The target is molybdopterin-guanine dinucleotide biosynthesis protein from Actinomycetota.

Target sequence: MNPLAEWTRLVCDELAVTDAVDMDEVTRQILVLTREVAHSVDRPAGPVTMYLIGLAAGRSADPAATTAASLATVREMVERWTPAE

Starting minibinder: SNLTAEDLVEMIPHPKVQKMAKAQLKAYEKAQQDPNFDFDDLVKILDDIDNDGDDDDDGDDIKIIKKLAVAAVKTRNPWVLYFFLAGLLTFS

Here is the predicted structure of the unmutated complex.
Amino acid sequence: MNPLAEWTRLVCDELAVTDAVDMDEVTRQILVLTREVAHSVDRPAGPVTMYLIGLAAGRSADPAATTAASLATVREMVERWTPAE
Amino acid sequence: SNLTAEDLVEMIPHPKVQKMAKAQLKAYEKAQQDPNFDFDDLVKILDDIDNDGDDDDDGDDIKIIKKLAVAAVKTRNPWVLYFFLAGLLTFS
């Protein structure tokens, strides 16, 4: 068995697991989350939140993974959001 | 199928915001080719769009979008631009 071929296959498999997030699915989750933020917080908070998620992705060595984490974090924040009364 | 920034812009439902996004995307493309791009040119274009048209029911929200649109282009970062444009799809 060729060691280089084996190594290359193992590395590809490991990286593919790390990059499992489908960008079409990410776009769909962005649209759902933006709507939830706009309705739960304030209409312009949708674009503001997406701008900030874009900053986090753009600074990251792994933008797809960082985006998935950011979407999950913001979704939890929205669920806890209570308007000041 | 992958959506481009141009695809996102064409999907924006709010007419004034769509005009702003078109100007923003054009300015982004110019800024990527010109490190000395004058962002005041974009500010002026967006101000003209903001002041064009009827009563400003959305006025405060539009001013926030205008400021973020300029800030996004200043980053020269395609992730920032793309996500900001996607965020505008739900602004109606």

All structures and effects on binding described here are computed predictions, not measurements.

## Variant 1

The binder takes two swaps: Ala71 to Tyr, against the target's Tyr51, and Tyr82 to Phe, where the old ring grazes the target's Thr27. Predicted binding is essentially unchanged, so the starting design stays. Tyr71 still meets Tyr51, and Phe82 rests on the target's Leu4. Position 71 seems to have room for bulk without rewarding it.

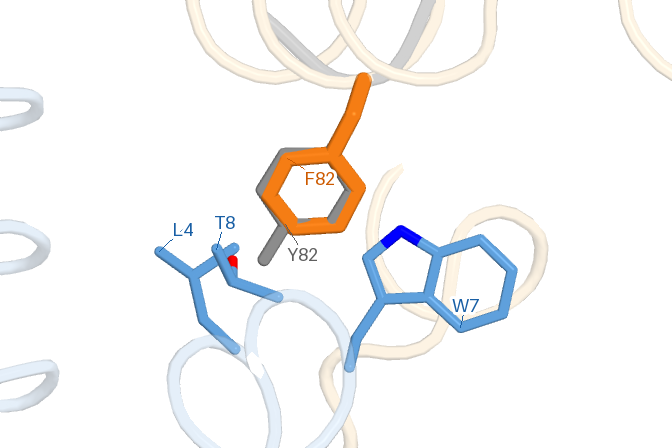
Tyr82 to Phe near target Leu4, Trp7 and Thr8, with the old binder overlaid on the new pose (old side chain gray, new orange, target blue). In every panel, a dashed line is a polar contact in that particular model; the description keeps to bonds found in a majority of the models.

## Variant 2

The binder's swaps are Asp61 to Leu, Phe83 to Gln and Ser92 to Glu. Asp61 salt-bridges the target's Arg43, which Ser92 also reaches through a backbone hydrogen bond. Phe83 sits among the target's Ile30, Met50, Ile53, Gly54 and Thr67. The predicted effect is strongly negative, and no reliable binding arrangement emerges. A polar amide in that greasy pocket and a lost charge pair are both plausible causes.

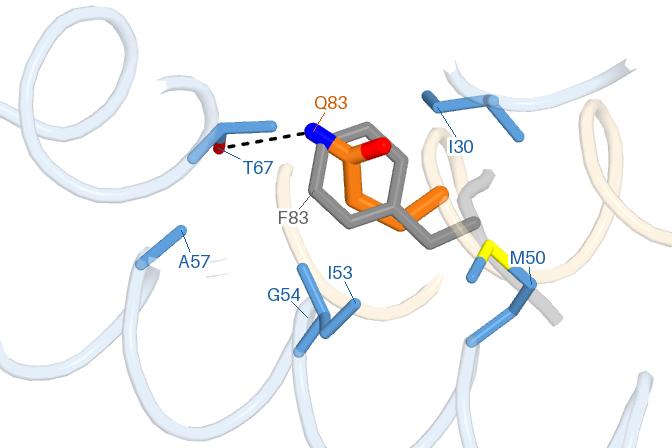
Phe83 to Gln among target Ile30, Met50, Ile53 and Thr67.

## Variant 3

Binder Asn2 to Gly, Phe84 to Tyr and Phe91 to Lys replace residues that respectively brush the target's Asp24, cover its Pro47 and lean on its Arg43. This variant comes out behind in the prediction. Tyr84 keeps Pro47, but Lys91 puts a positive charge beside Arg43, and binder Ser92 loses its hydrogen bond there. Repulsion probably contributes.

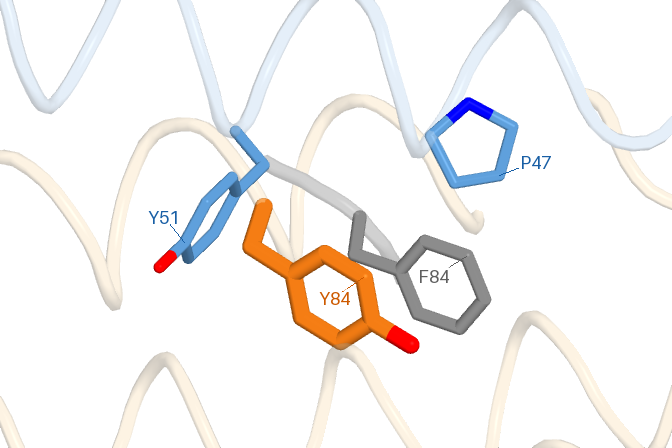
Phe84 to Tyr beside target Pro47 and Tyr51.

## Variant 4

The binder receives Asn77 to Ser, at the fringe near the target's Gly58, along with Phe83 to Met in the pocket and Phe91 to Val beside the target's Arg43. Predicted binding is reduced. Met83 no longer reaches the target's Thr67, and Val91 leaves Arg43, only skimming Pro47. Either aromatic ring may be missed.

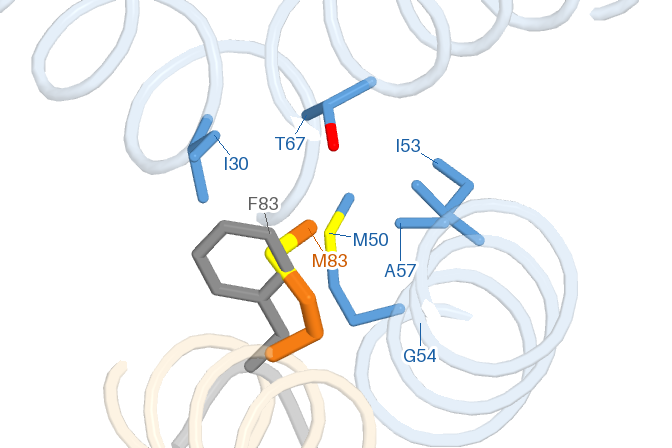
Phe83 to Met among target Ile30, Met50, Ile53 and Thr67.

## Variant 5

Binder Val80 to Ile enlarges a residue lying on the target's Tyr51, Gly54 and Leu55, while Phe84 to Tyr adds a hydroxyl over its Pro47. The pair is predicted to be deleterious. Both residues keep their partners, and binder Ile65 gains Pro47, so the contacts do not explain the loss.

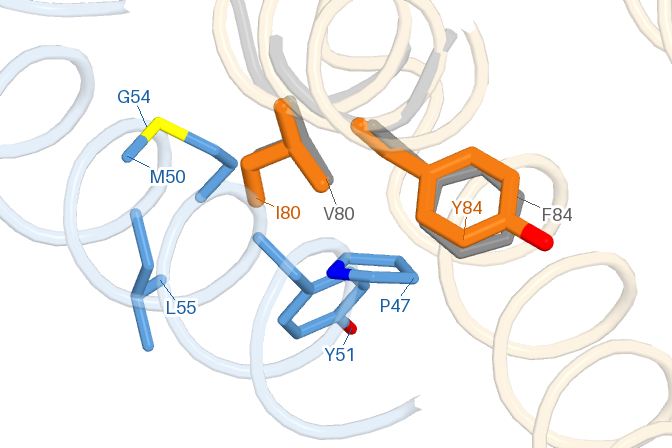
Val80 to Ile and Phe84 to Tyr near target Pro47, Tyr51 and Leu55, with the old binder overlaid on the new pose.

## Variant 6

Binder Asp58 to Leu and Asp61 to Tyr replace the acids paired with the target's Arg43, and Ala72 to Val enlarges a contact with its Tyr51. The predicted effect is negative. Tyr61 lies against Arg43 and hydrogen-bonds to the target's Asp42, Leu58 hardly reaches Arg43, and Val72 stays on Tyr51. The new contacts apparently cannot make up for the lost salt bridges.

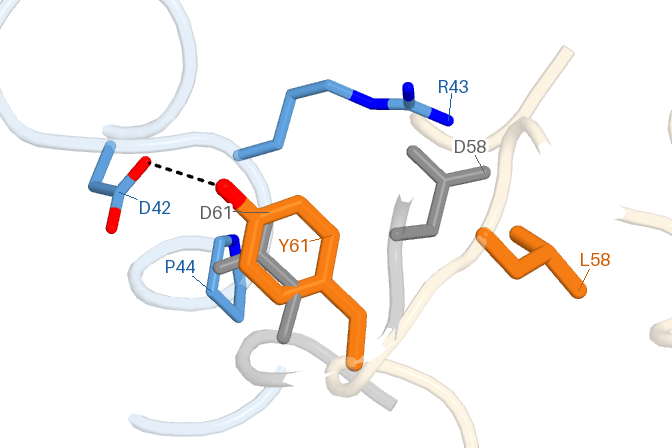
Asp61 to Tyr and Asp58 to Leu near target Asp42, Arg43 and Pro44.

## Variant 7

Binder Phe84 to Tyr and Leu88 to Ile alter residues on the target's Pro47, and Phe91 to Asn alters the one on its Arg43. The variant falls far behind in the prediction, with no trustworthy docked structure. Losing the ring at 91 while reshaping the cover over Pro47 may be too much at once.

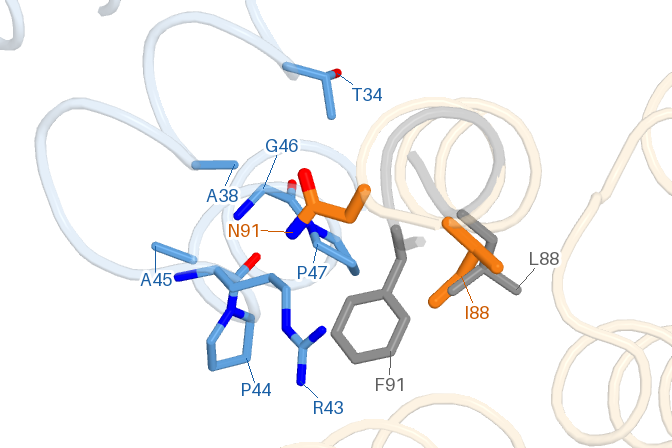
Phe91 to Asn and Leu88 to Ile near target Arg43 and Pro47, with the variant overlaid on the earlier pose.

## Variant 8

The binder's swaps are Trp79 to Tyr, Gly87 to Val and Thr90 to Tyr. On the target, Trp79 covers Ala57, Gly58 and Pro63; Gly87 lies just off Thr34, Pro47 and Met50; and Thr90 meets Thr34 and Arg35. Predicted binding is sharply reduced, and the binder's placement becomes uncertain. Branched Val87 or bulky Tyr90 could be wedging the helices apart.

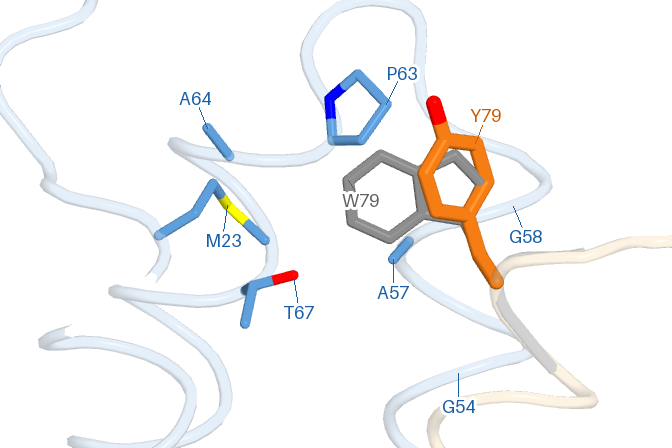
Trp79 to Tyr near target Ala57, Gly58 and Pro63, with the variant overlaid on the earlier pose.

## Variant 9

Binder Gly59 to Lys changes a position away from the target, Phe83 to Tyr adds a hydroxyl in the pocket, and Gly87 to Ser adds a side chain near the target's Thr34, Pro47 and Met50. The predicted effect is strongly positive, making this the best design so far, and all three swaps carry forward.

Tyr83 keeps the ring's contacts, reaches the target's Val26 and hydrogen-bonds to its Thr67. Ser87 settles against the residues glycine only skimmed, while Lys59 makes no lasting contact. A satisfied hydroxyl and a filled gap probably help, though their shares cannot be separated here.

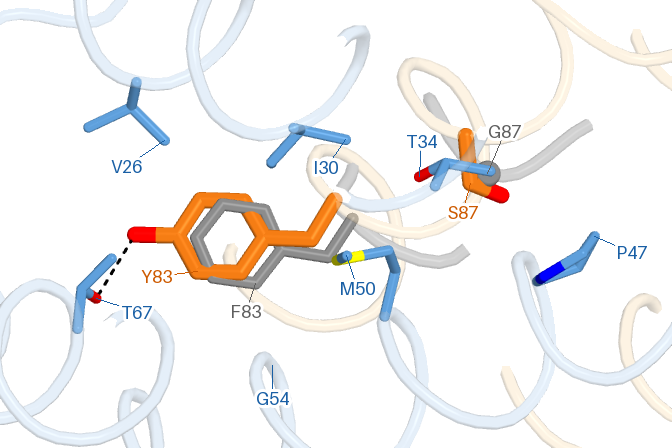
Phe83 to Tyr and Gly87 to Ser among target Val26, Thr34, Met50 and Thr67.

## Variant 10

Binder Tyr83 to Gln, Leu88 to Ile and Phe91 to Leu change the residues in the pocket, on the target's Pro47 and on its Arg43, respectively. They are predicted to be highly deleterious, leaving no dependable model of the complex. Glutamine can hydrogen-bond but lacks a ring's broad nonpolar face, a likely factor.

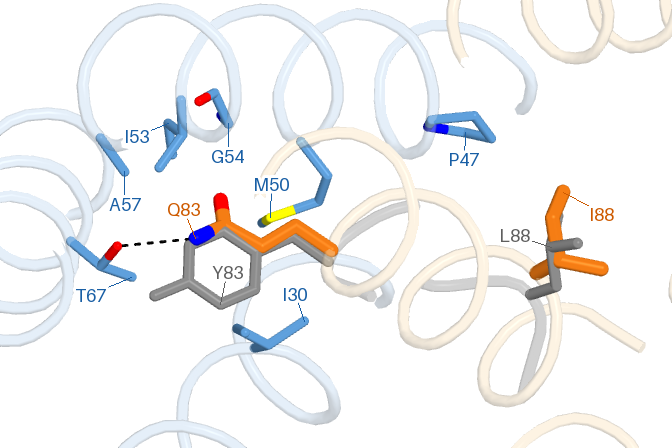
Tyr83 to Gln and Leu88 to Ile near target Ile30, Pro47, Met50 and Thr67.

## Variant 11

Binder Ala71 to Leu, against the target's Tyr51, accompanies Tyr83 to Lys, which removes the ring bonded to its Thr67. Predicted binding is greatly reduced, and the binder finds no convincing position. Since 71 tolerated tyrosine earlier, the likelier cause is burying lysine's charge in a hydrophobic pocket.

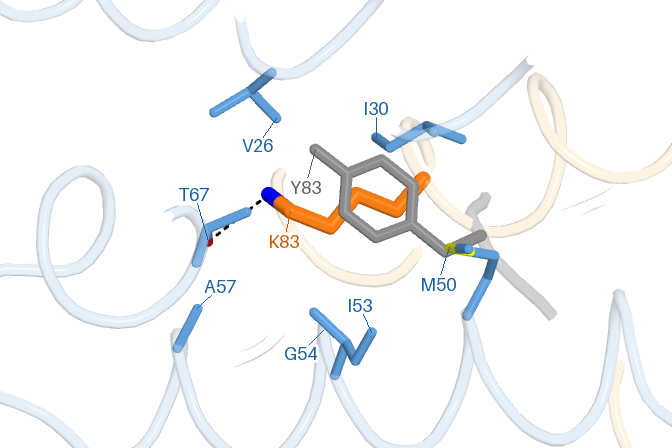
Tyr83 to Lys among target Ile30, Met50, Ile53 and Thr67.

## Variant 12

The binder takes Leu68 to Trp, Trp79 to Glu and Val80 to Ile. Leu68 touches the target's Pro47, Val48 and Tyr51; Trp79 spans its Gly54, Ala57, Gly58 and Pro63; and Val80 lies on its Tyr51, Gly54 and Leu55. This combination comes out far behind in the prediction. Trp68 loses Pro47, Ile80 keeps its partners, and Glu79 retains only Ala57. A carboxylate is probably a poor cover for that nonpolar patch.

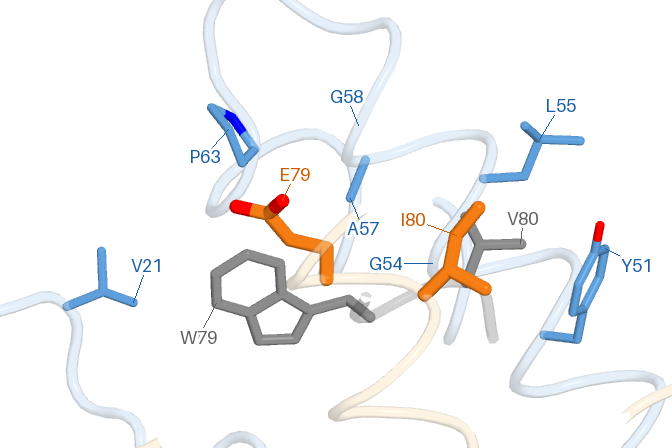
Trp79 to Glu and Val80 to Ile near target Tyr51, Gly54, Ala57 and Pro63.

## Variant 13

Binder Phe84 to Val and Leu88 to Gln both replace neighbors of the target's Pro47. The predicted effect is negative. Val84 touches the target's Tyr51 instead, and Gln88 has no stable partner. Uncovering the hydrophobic proline ring is a reasonable explanation.

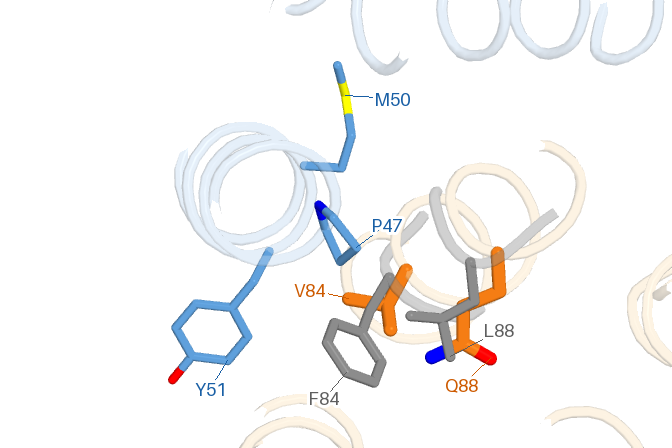
Phe84 to Val and Leu88 to Gln near target Pro47, Met50 and Tyr51.

## Variant 14

Binder Ala71 to Gln, on the target's Tyr51, comes with Phe84 to Met, on its Pro47. Together they are predicted to be neutral and are not kept. Gln71 stays on Tyr51, while Met84 only brushes the target's Pro47 and Met50. Binder Thr75 and Asn77 gain contacts with the target's Leu55 and Gly54 backbone, perhaps compensating.

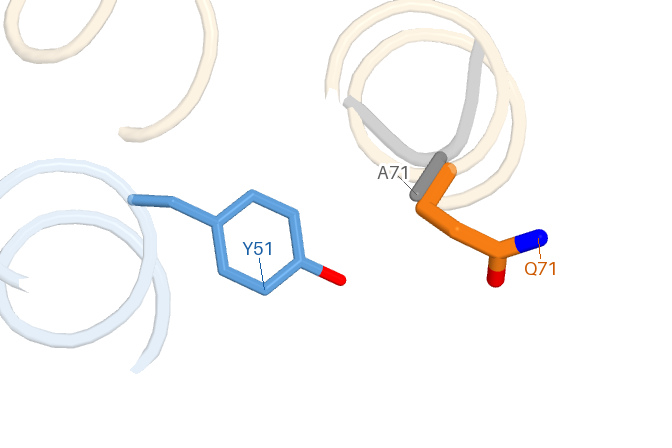
Ala71 to Gln beside target Tyr51.

## Variant 15

Binder Tyr82 to Phe removes the hydroxyl from a residue that now touches the target's Met23 and hydrogen-bonds to its Thr27. Leu89 to Met changes a contact with its Leu31. Predicted binding is about the same, and neither swap is adopted. Phe82 keeps Met23 and Met89 keeps Leu31, so the hydrogen bond appears dispensable.

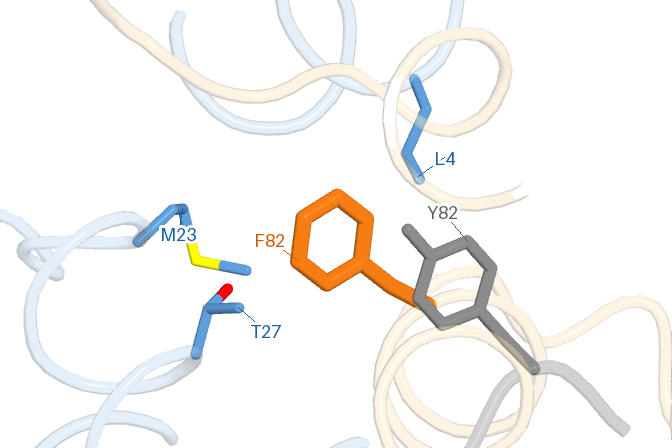
Tyr82 to Phe near target Leu4, Met23 and Thr27.

## Variant 16

The binder's swaps are Ala86 to Leu, facing the target's Ile30, and Thr90 to Val, currently on its Leu31. The pair is predicted to be beneficial, and this becomes the best design so far.

Leu86 spreads across the target's Thr27, Ile30 and Leu31, and Val90 meets its Leu31, Thr34 and Arg35. Fuller hydrophobic coverage of this helix seems to outweigh the hydrogen bonds that binder Tyr82 and Leu3 give up.

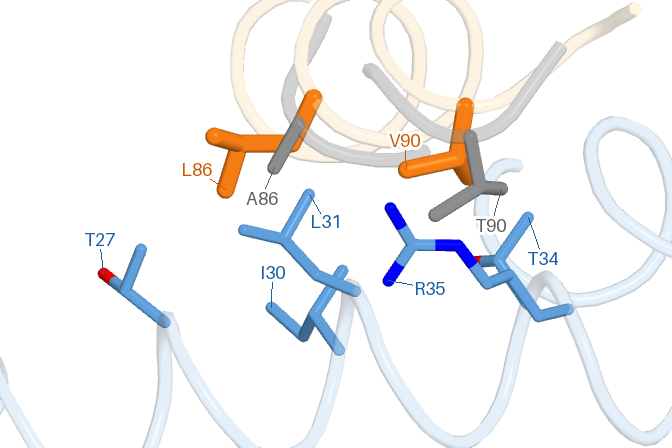
Thr90 to Val and Ala86 to Leu along target Thr27, Ile30, Leu31, Thr34 and Arg35.

## Variant 17

Binder Asp58 to Ser removes an acid paired with the target's Arg43, and Ala71 to Glu places one by its Tyr51. The predicted effect is negligible, so both are dropped. Ser58 scarcely reaches Arg43, and Glu71 still contacts Tyr51. Binder Asp61 may suffice as the arginine's partner.

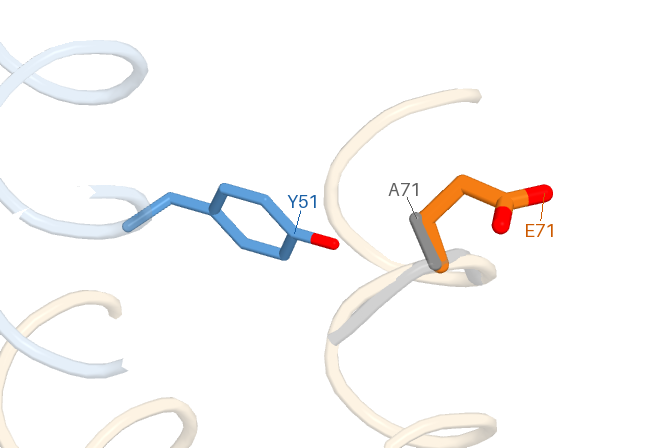
Ala71 to Glu beside target Tyr51.

## Variant 18

Binder Leu86 to Ala, Ser87 to Gly and Val90 to Thr restore starting residues along the surface running from the target's Thr27 to Arg35 and across to its Pro47 and Met50. Predicted binding is markedly reduced. Ala86 and Gly87 make only glancing contact, and Thr90 loses the target's Leu31. The drop exceeds the gain in variant 16, suggesting that Ser87 contributes in its own right.

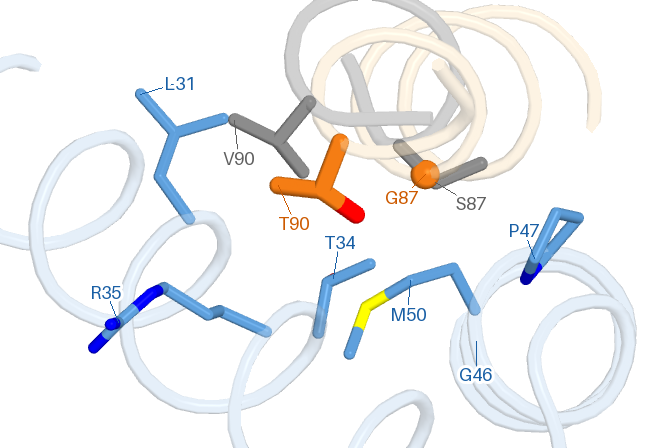
Val90 to Thr and Ser87 to Gly near target Leu31, Thr34, Pro47 and Met50.

## Variant 19

Binder Asp7 to Glu and Gln18 to Arg lie off the interface, while Trp79 to Tyr changes the ring over the target's Gly54, Ala57, Gly58 and Pro63. The set is predicted to be neutral and is not retained. Tyr79 keeps all but Gly58, and the other two remain out of contact. A smaller aromatic seems adequate here, which points to Val87 or Tyr90 as the trouble in variant 8.

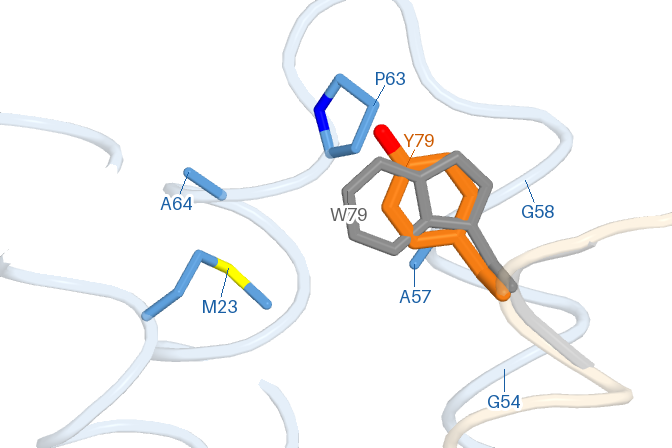
Trp79 to Tyr near target Gly54, Ala57, Gly58 and Pro63.

## What the predictions favor

The best design overall is variant 16, carrying Gly59 to Lys, Phe83 to Tyr, Ala86 to Leu, Gly87 to Ser and Thr90 to Val. Its modelled interface is confident, and its predicted binding is much improved over the start.

Final sequence: SNLTAEDLVEMIPHPKVQKMAKAQLKAYEKAQQDPNFDFDDLVKILDDIDNDGDDDDDKDDIKIIKKLAVAAVKTRNPWVLYYFLLSLLVFS

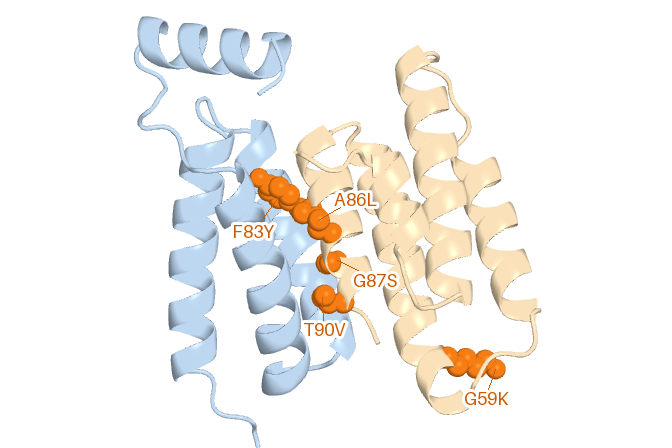
The final complex, with the target pale blue, the binder pale orange and side chains that differ from the start as orange spheres.

The predictions favor an aromatic at binder position 83, especially tyrosine, which fills the target's Ile30, Met50 and Ile53 pocket and bonds to its Thr67. On the same binder helix, they favor a small serine at 87, aliphatic residues at 86, 89 and 90 around the target's Leu31, and an aromatic at 79 over its Ala57 and Pro63.

The target's Pro47 and Tyr51 suit hydrophobic cover from binder Leu68, Val80, Phe84 and Leu88, while its Arg43 suits a nearby acid such as Asp61 and the ring of Phe91. Binder positions 71 and 82 appear tolerant.

Most of these preferences are inferred from combined swaps. With that caution, the predictions argue against Gln, Lys or Met at binder position 83, an acid at 79, Ile at 80, Tyr at 84, added bulk at 87 and 90 together, a positive charge beside the target's Arg43, and removing both acids that pair with it.